Client: The target is a Microvirus nonstructural protein: MKCGVFSIYDSAAGVFTAPTIDVTDVSAKRSFSQAVNNAGSVMGFKPSDFSLYRVGFFDVENGSIEPCVPPVQIVSADRCMKVVIDDEV

The starting minibinder is: SEEEEEEAAADLTPEEIKKYEEFYKTYYQMFKMVLKNPDNALNEVLYFIGIREKVKEKLKEVKGNKELQKKLKKLLALAEEVIEKLEAQ

Backbone model:
């Protein structure tokens, strides 16, 4: 099974956060949206500067890492700040 | 020479100075917020170490501007305080 490797990019500082693993882009996006809207989130202070990227894949069966070159932008934090918009239902 | 033209020259445009001041204001407030709530799930030390290194780079870029140097040195000290607090957890 290959999981996505995700990182948040701060474009104002030019810094990626420590990467995390998630099963799908959709799951990573959901977790990111929740983090953005957390009351103490540094991303909520300046959301236009933060974006979630998939930087690679990790194979849980053999430990291989496959980079995404370039990293794939999933979503910007400022698109998450306004509402938790989902097509409910 | 007695006067260092490179250091005395105003190499920064007003627009560039404004960008450094905005960077300072943004990360100063972010670091203060983190110090108040260091247990926030997104207060990962690697991100703040990365920003500290970017502040060091910016200090070199503004060496001809004493006001910006003072601000960025203050920001650097605050970044070190954040990193120490997060590492102590």
């Amino acid at each position: 099974m290959k999981c996505g490797v995700f990182s948040i990019y701060d474009s104002a500082a030019g810094v990626f956060t420590a990467p995390t693993i998630d099963v799908t882009d959709v799951s990573a996006k959901r977790s990111f949206s929740q983090a953005v809207n957390n009351a103490g989130s540094v991303m909520g202070f300046k959301p236009s500067d933060f974006s979630l990227y998939r930087v690679g894949f990790f194979d849980v069966e053999n430990g291989s890492i496959e980079p995404c070159v370039p990293p794939v932008q999933i979503v910007s934090a400022d698109r998450c700040m306004k509402v938790v918009i989902d097509d409910e239902v | 020479s007695e006067e260092e033209e490179e250091e005395a020259a105003a190499d920064l445009t007003p627009e560039e100075i404004k960008k450094y001041e905005e960077f300072y204001k943004t990360y100063y407030q972010m670091f203060k917020m983190v110090l108040k709530n260091p247990d926030n799930a997104l207060n990962e030390v690697l991100y703040f170490i990365g920003i500290r290194e970017k502040v060091k780079e910016k200090l070199k870029e503004v060496k001809g501007n004493k006001e910006l140097q003072k601000k960025l040195k203050k920001l650097l000290a605050l970044a070190e305080e954040v990193i120490e607090k997060l590492e102590a957890q």

Consultant: All structures here, and all verdicts on whether an edit helps binding, are computed rather than measured.

Client: The first candidate makes Q29Y in binder helix 2 and L46R in helix 3. Q29 rests against target F45, and L46 against target A18. What happens?

Consultant: It scores far below the start. No reliable binding arrangement emerges, so contacts can't explain why. A charge replacing leucine beside alanine may be costly, but either edit could be responsible.

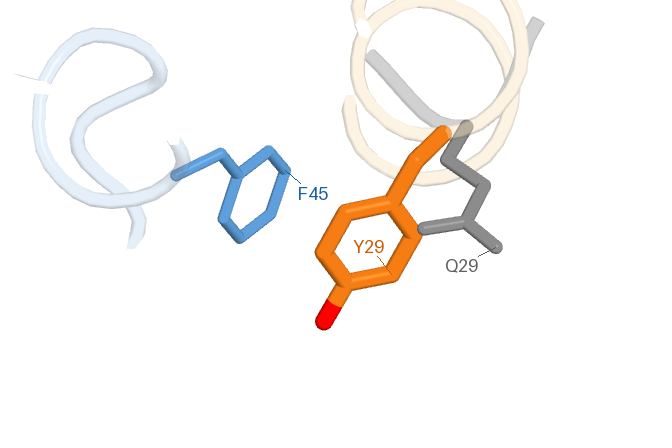
Q29Y near target F45, with the old side chain gray, the new one orange and the target's residues blue. These views use one predicted model apiece and draw its polar contacts as dashes; the discussion ignores those that don't recur across predictions.

Client: What about M30Q and E44R? In helix 2, M30 touches target V42, while loop residue E44 hydrogen-bonds to the backbone of target A18.

Consultant: A large predicted loss, with no dependable placement of the binder. Polar glutamine may suit the valine poorly, though the charge reversal could also matter.

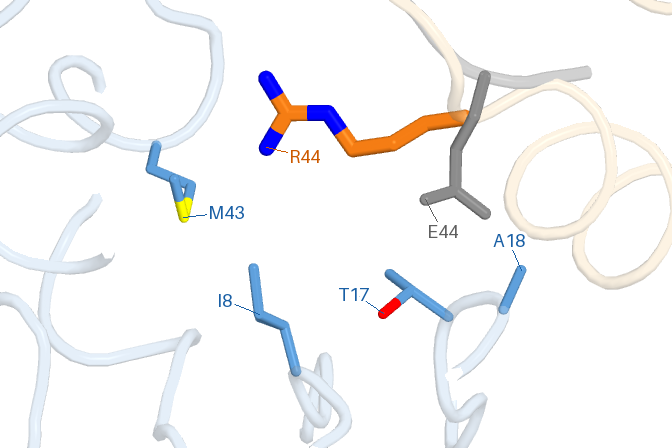
E44R with target I8, T17, A18 and M43.

Client: And K54L, where the helix 3 lysine lies against target V15?

Consultant: It underperforms in silico. Leucine meets target A13 instead, binder Y27 leaves target A12, and binder N40 loses its hydrogen bond to the backbone of target G40. The branched side chain may fit less well along V15.

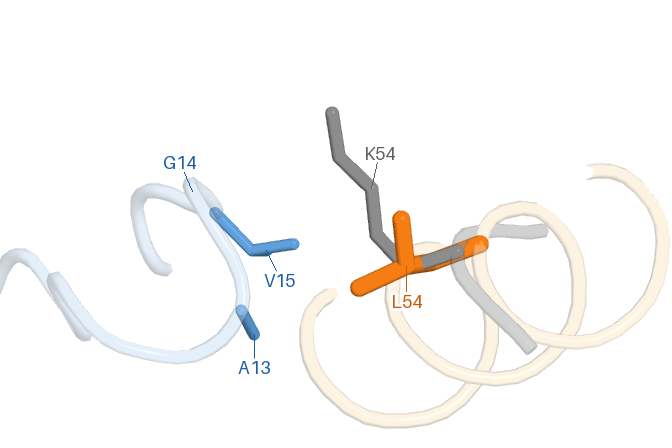
K54L with target A13, G14 and V15.

Client: M30W and L46W put tryptophans at the positions touching target V42 and A18. How do they fare?

Consultant: They come out far behind in the prediction, without a trustworthy structure to inspect. One or both rings may be too bulky.

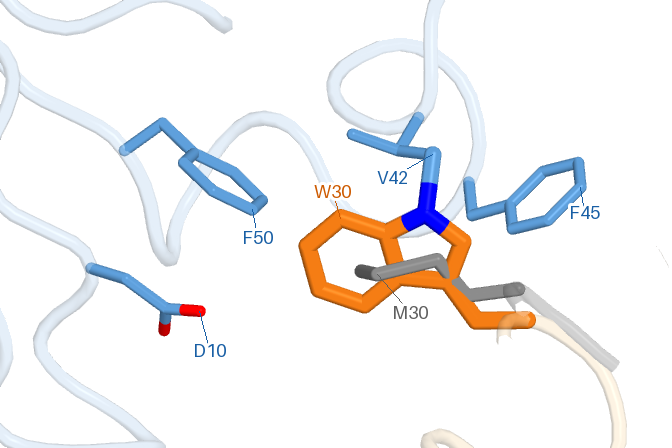
M30W with target D10, V42, F45 and F50.

Client: Binder E44 and L46 both contact target A18. What do E44Q and L46Q do?

Consultant: The pair scores below the start. Q44 keeps the backbone hydrogen bond, but Q46 finds no lasting partner, and the binder shifts, taking its K54 off target V15. Leucine's nonpolar surface may help seat helix 3.

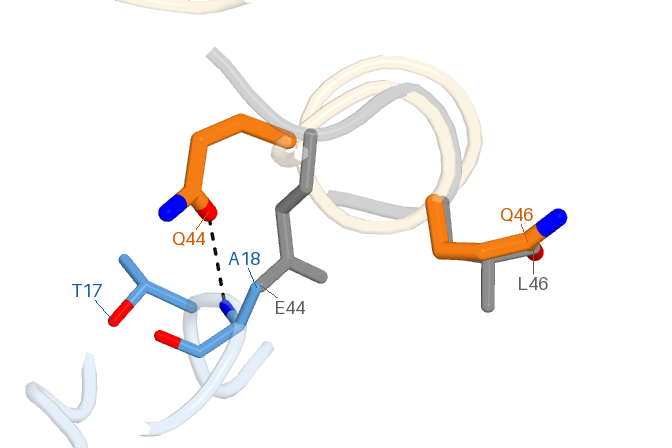
E44Q and L46Q near target T17 and A18, with the old binder overlaid on the new pose.

Client: In helix 2, M33 sits against target G40 and V42. What about M33F?

Consultant: A predicted gain, making this the best design so far. Phenylalanine keeps both contacts and reaches target F45, while binder F23 picks up target A13. The added aromatic packing probably outweighs the loss of binder N40's hydrogen bond.

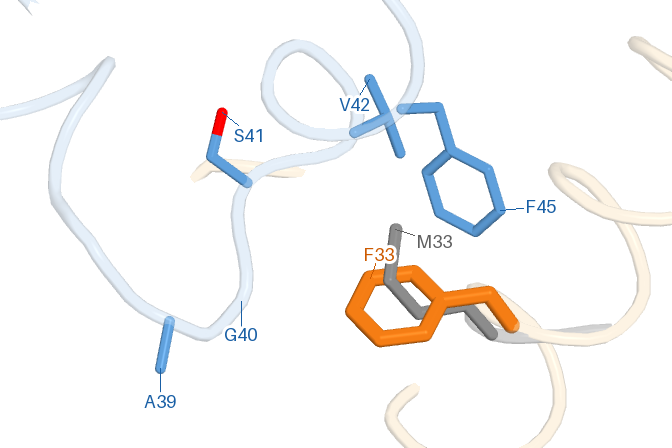
M33F with target A39, G40, S41, V42 and F45.

Client: On that design, take Y27K and Q29K in helix 2. Y27 hydrogen-bonds to target D10 and the A13 backbone, and Q29 only grazes target F45.

Consultant: This candidate outperforms it in silico, so both lysines join F33. K27 forms a salt bridge with target D10, and K29 lies against target F45, presumably through its hydrocarbon stem. Binder M30 also reaches target F50, and binder N40 regains its hydrogen bond. Charge pairing is a plausible reason, but neither edit is tested alone.

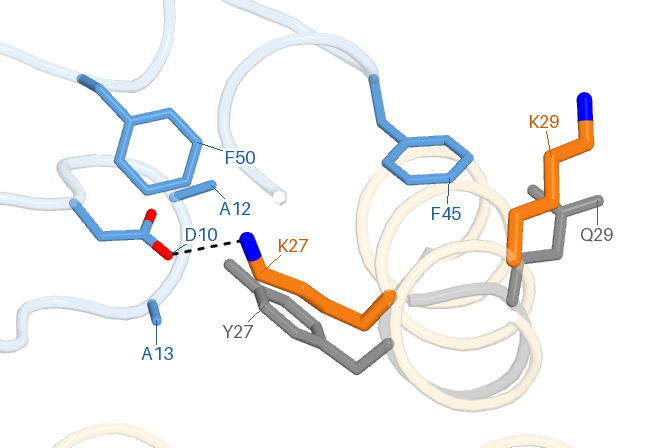
Y27K and Q29K with target D10, A12, A13, F45 and F50.

Client: What of L46V and G50A in helix 3? L46 now just brushes target A18, as G50 does target V15.

Consultant: They are predicted to be harmful. A50 settles against target V15, but V46 has no stable contact, and binder Y47 loses target F50. Valine may be too short to reach.

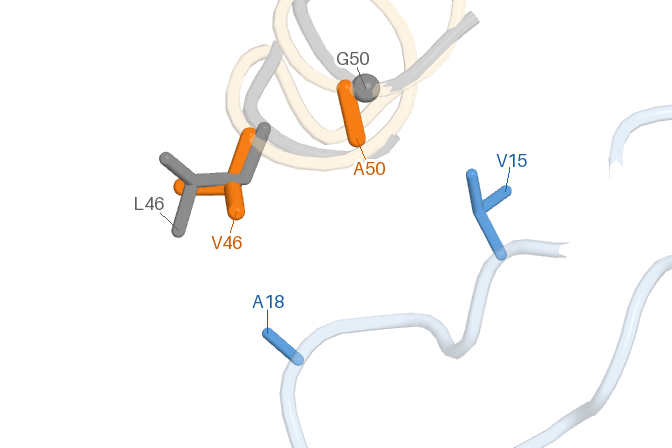
G50A and L46V with target V15 and A18.

Client: And G50A alone, at that glancing contact with target V15?

Consultant: It also scores below the best design so far. Alanine touches V15 and nothing else is lost, so the contacts don't explain it. Perhaps glycine lets the helix sit closer.

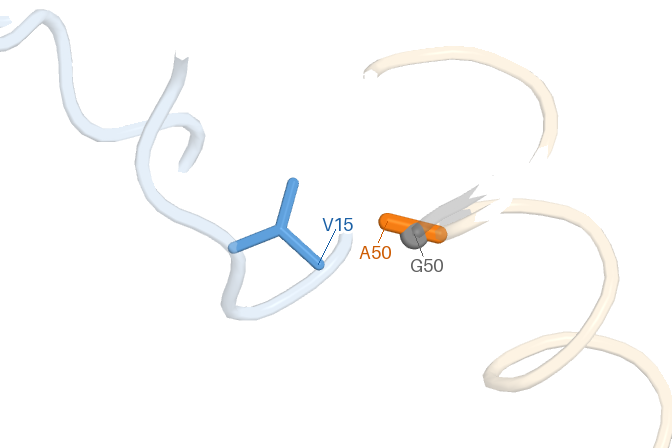
G50A beside target V15.

Client: How about N43D and Y47F? Loop residue N43 skims target V42. In helix 3, Y47 hydrogen-bonds to target D10 and touches target T17 and F50.

Consultant: The predicted loss is large. Phenylalanine still lies against target D10 and T17 but lacks the hydroxyl for the hydrogen bond. D43 holds nothing steadily, and binder N40 and L42 lose contacts. Either the missing hydroxyl or the loosened loop could account for it.

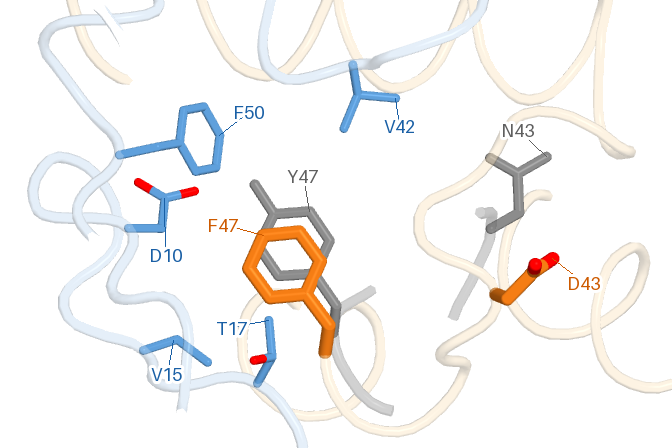
Y47F and N43D with target D10, V15, T17, V42 and F50.

Client: Consider F23H and G50E. In helix 2, F23 covers target A12 and A13, while G50 lightly meets target V15.

Consultant: This falls far behind in the prediction, and the binder can't be placed with confidence. Both edits bring polarity to small nonpolar side chains, which may be the trouble.

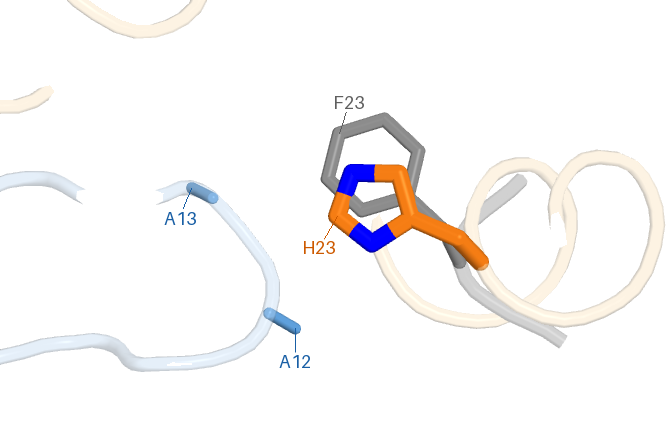
F23H with target A12 and A13.

Client: What about T26D in helix 2 with I51Y in helix 3? T26 faintly contacts target F45 and K46, and I51 target D10, A13 and V15.

Consultant: It underperforms badly in silico. Y51 hydrogen-bonds to target D10 and covers target A12 and A13, while D26 only grazes target K46. The binder shifts: its F23 loses both alanines, and its E22 loses a salt bridge to target K46. The tyrosine seems to win contacts by displacing existing ones.

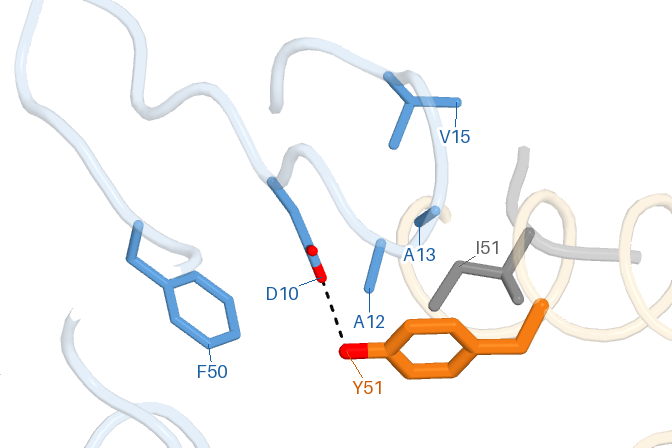
I51Y with target D10, A12, A13, V15 and F50.

Client: And F33I, replacing the ring that rests on target G40 and F45?

Consultant: It scores far lower. Isoleucine hardly reaches target G40 and V42 and misses F45, and binder N40 and L42 lose contacts too. Set beside methionine and phenylalanine, this suggests the position needs reach, ideally with a ring.

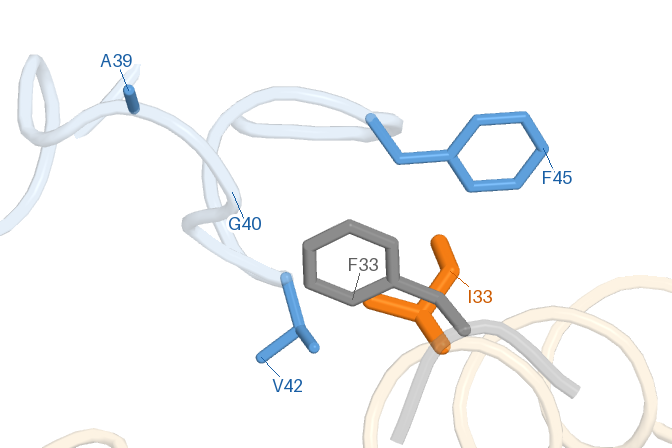
F33I with target A39, G40, V42 and F45.

Client: In helix 2, E22 pairs with target K46, and F23 spans target A12 and A13. What do E22R and F23L do?

Consultant: Together they are predicted to be very harmful. R22 touches target A12 and forms a salt bridge with target D49, but L23 keeps only target A13, and the binder's loop loses contacts. The new charge pair may not repay the lost packing.

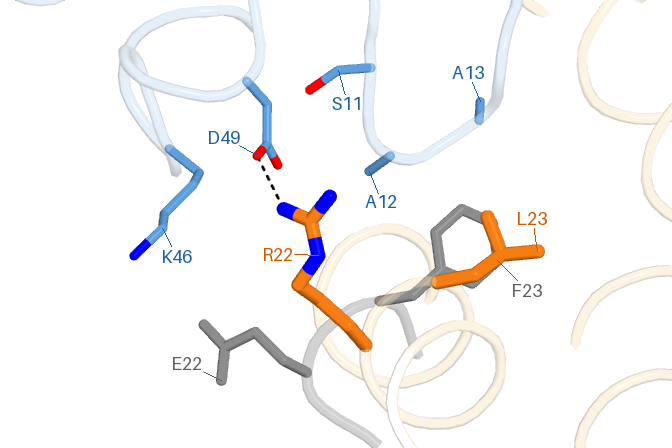
E22R and F23L with target S11, A12, A13, K46 and D49.

Client: What about N43K, where the loop asparagine just brushes target V42?

Consultant: A predicted loss. Lysine finds no steady partner, and binder L42 parts from target N38 and S41, as it does in the N43D candidate. Asparagine may help shape the loop.

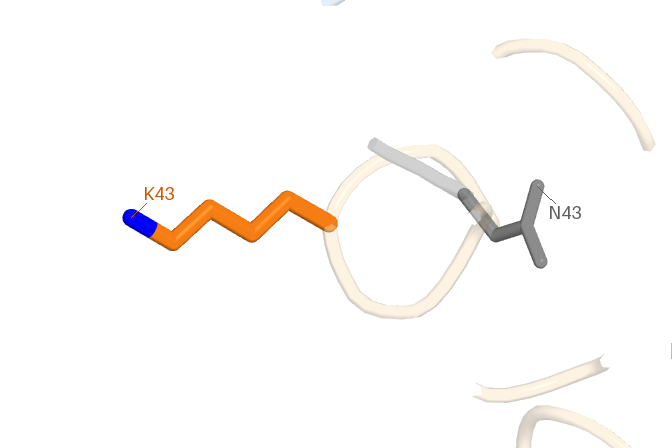
N43K, with the old binder overlaid on the new pose and no target residue near enough to draw.

Client: Then E22D with E44Y? E22 has its salt bridge to target K46, and E44 now only skims target T17 and A18.

Consultant: This comes out ahead in the prediction, and both edits enter the best design so far. Y44 lies against target T17 and V42, and binder T26 and M30 gain target F45. D22 has no lasting contact, and binder N40 leaves target G40. The added packing plausibly outweighs those losses, though the edits' effects can't be separated.

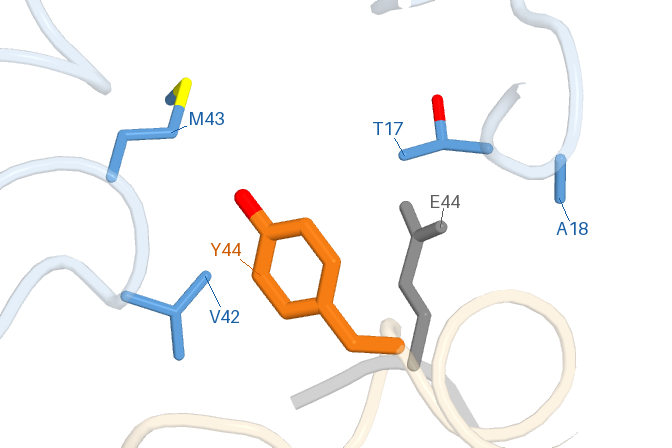
E44Y with target T17, A18, V42 and M43.

Client: And K54Q, where the lysine runs along target G14 and V15?

Consultant: It is about level in silico, so lysine stays. Glutamine keeps target V15, which leucine gives up in the earlier design. A long, flexible side chain may matter more here than charge.

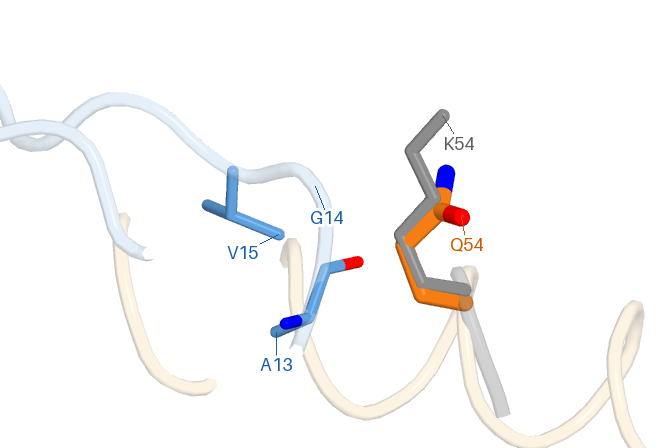
K54Q with target A13, G14 and V15.

Client: Which design is best overall?

Consultant: The one carrying E22D, Y27K, Q29K, M33F and E44Y. It scores far above the start, with a confidently predicted interface. Its sequence is: SEEEEEEAAADLTPEEIKKYEDFYKTKYKMFKFVLKNPDNALNYVLYFIGIREKVKEKLKEVKGNKELQKKLKKLLALAEEVIEKLEAQ

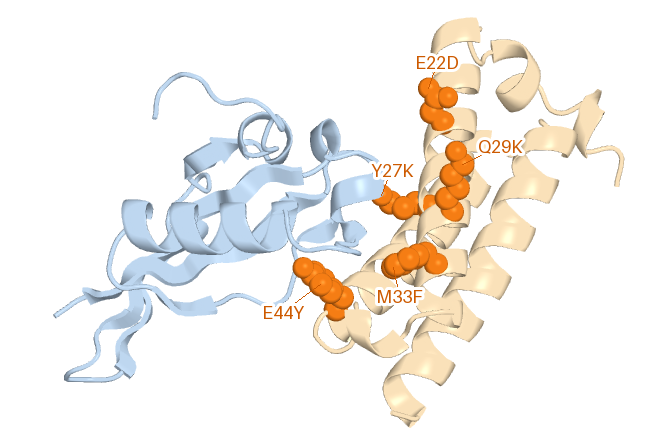
The final complex, with the target pale blue, the binder pale orange and side chains that differ from the start as orange spheres.

Client: So what does this target want from a binder?

Consultant: The predictions favor broad nonpolar packing, with polar partners for target D10. Binder K27 supplies a positive charge for that aspartate, and Y47 a hydroxyl. Binder T26, K29, M30 and F33 gather around target F45, and the aromatic ring at 33 is the one gain traced to a single edit. Rings also appear to suit binder position 23, over target A12 and A13, and position 44, against target T17 and V42. In helix 3, the predictions favor leucine at 46 beside target A18, with glycine at 50 and lysine or glutamine at 54 beside target V15.

On the binder, they disfavor isoleucine at 33, lysine at 43, alanine at 50 and leucine at 54. Paired edits argue, less certainly, against polar or oversized replacements at 30 and 46, a bulky ring at 51, and removing F23's ring or Y47's hydroxyl.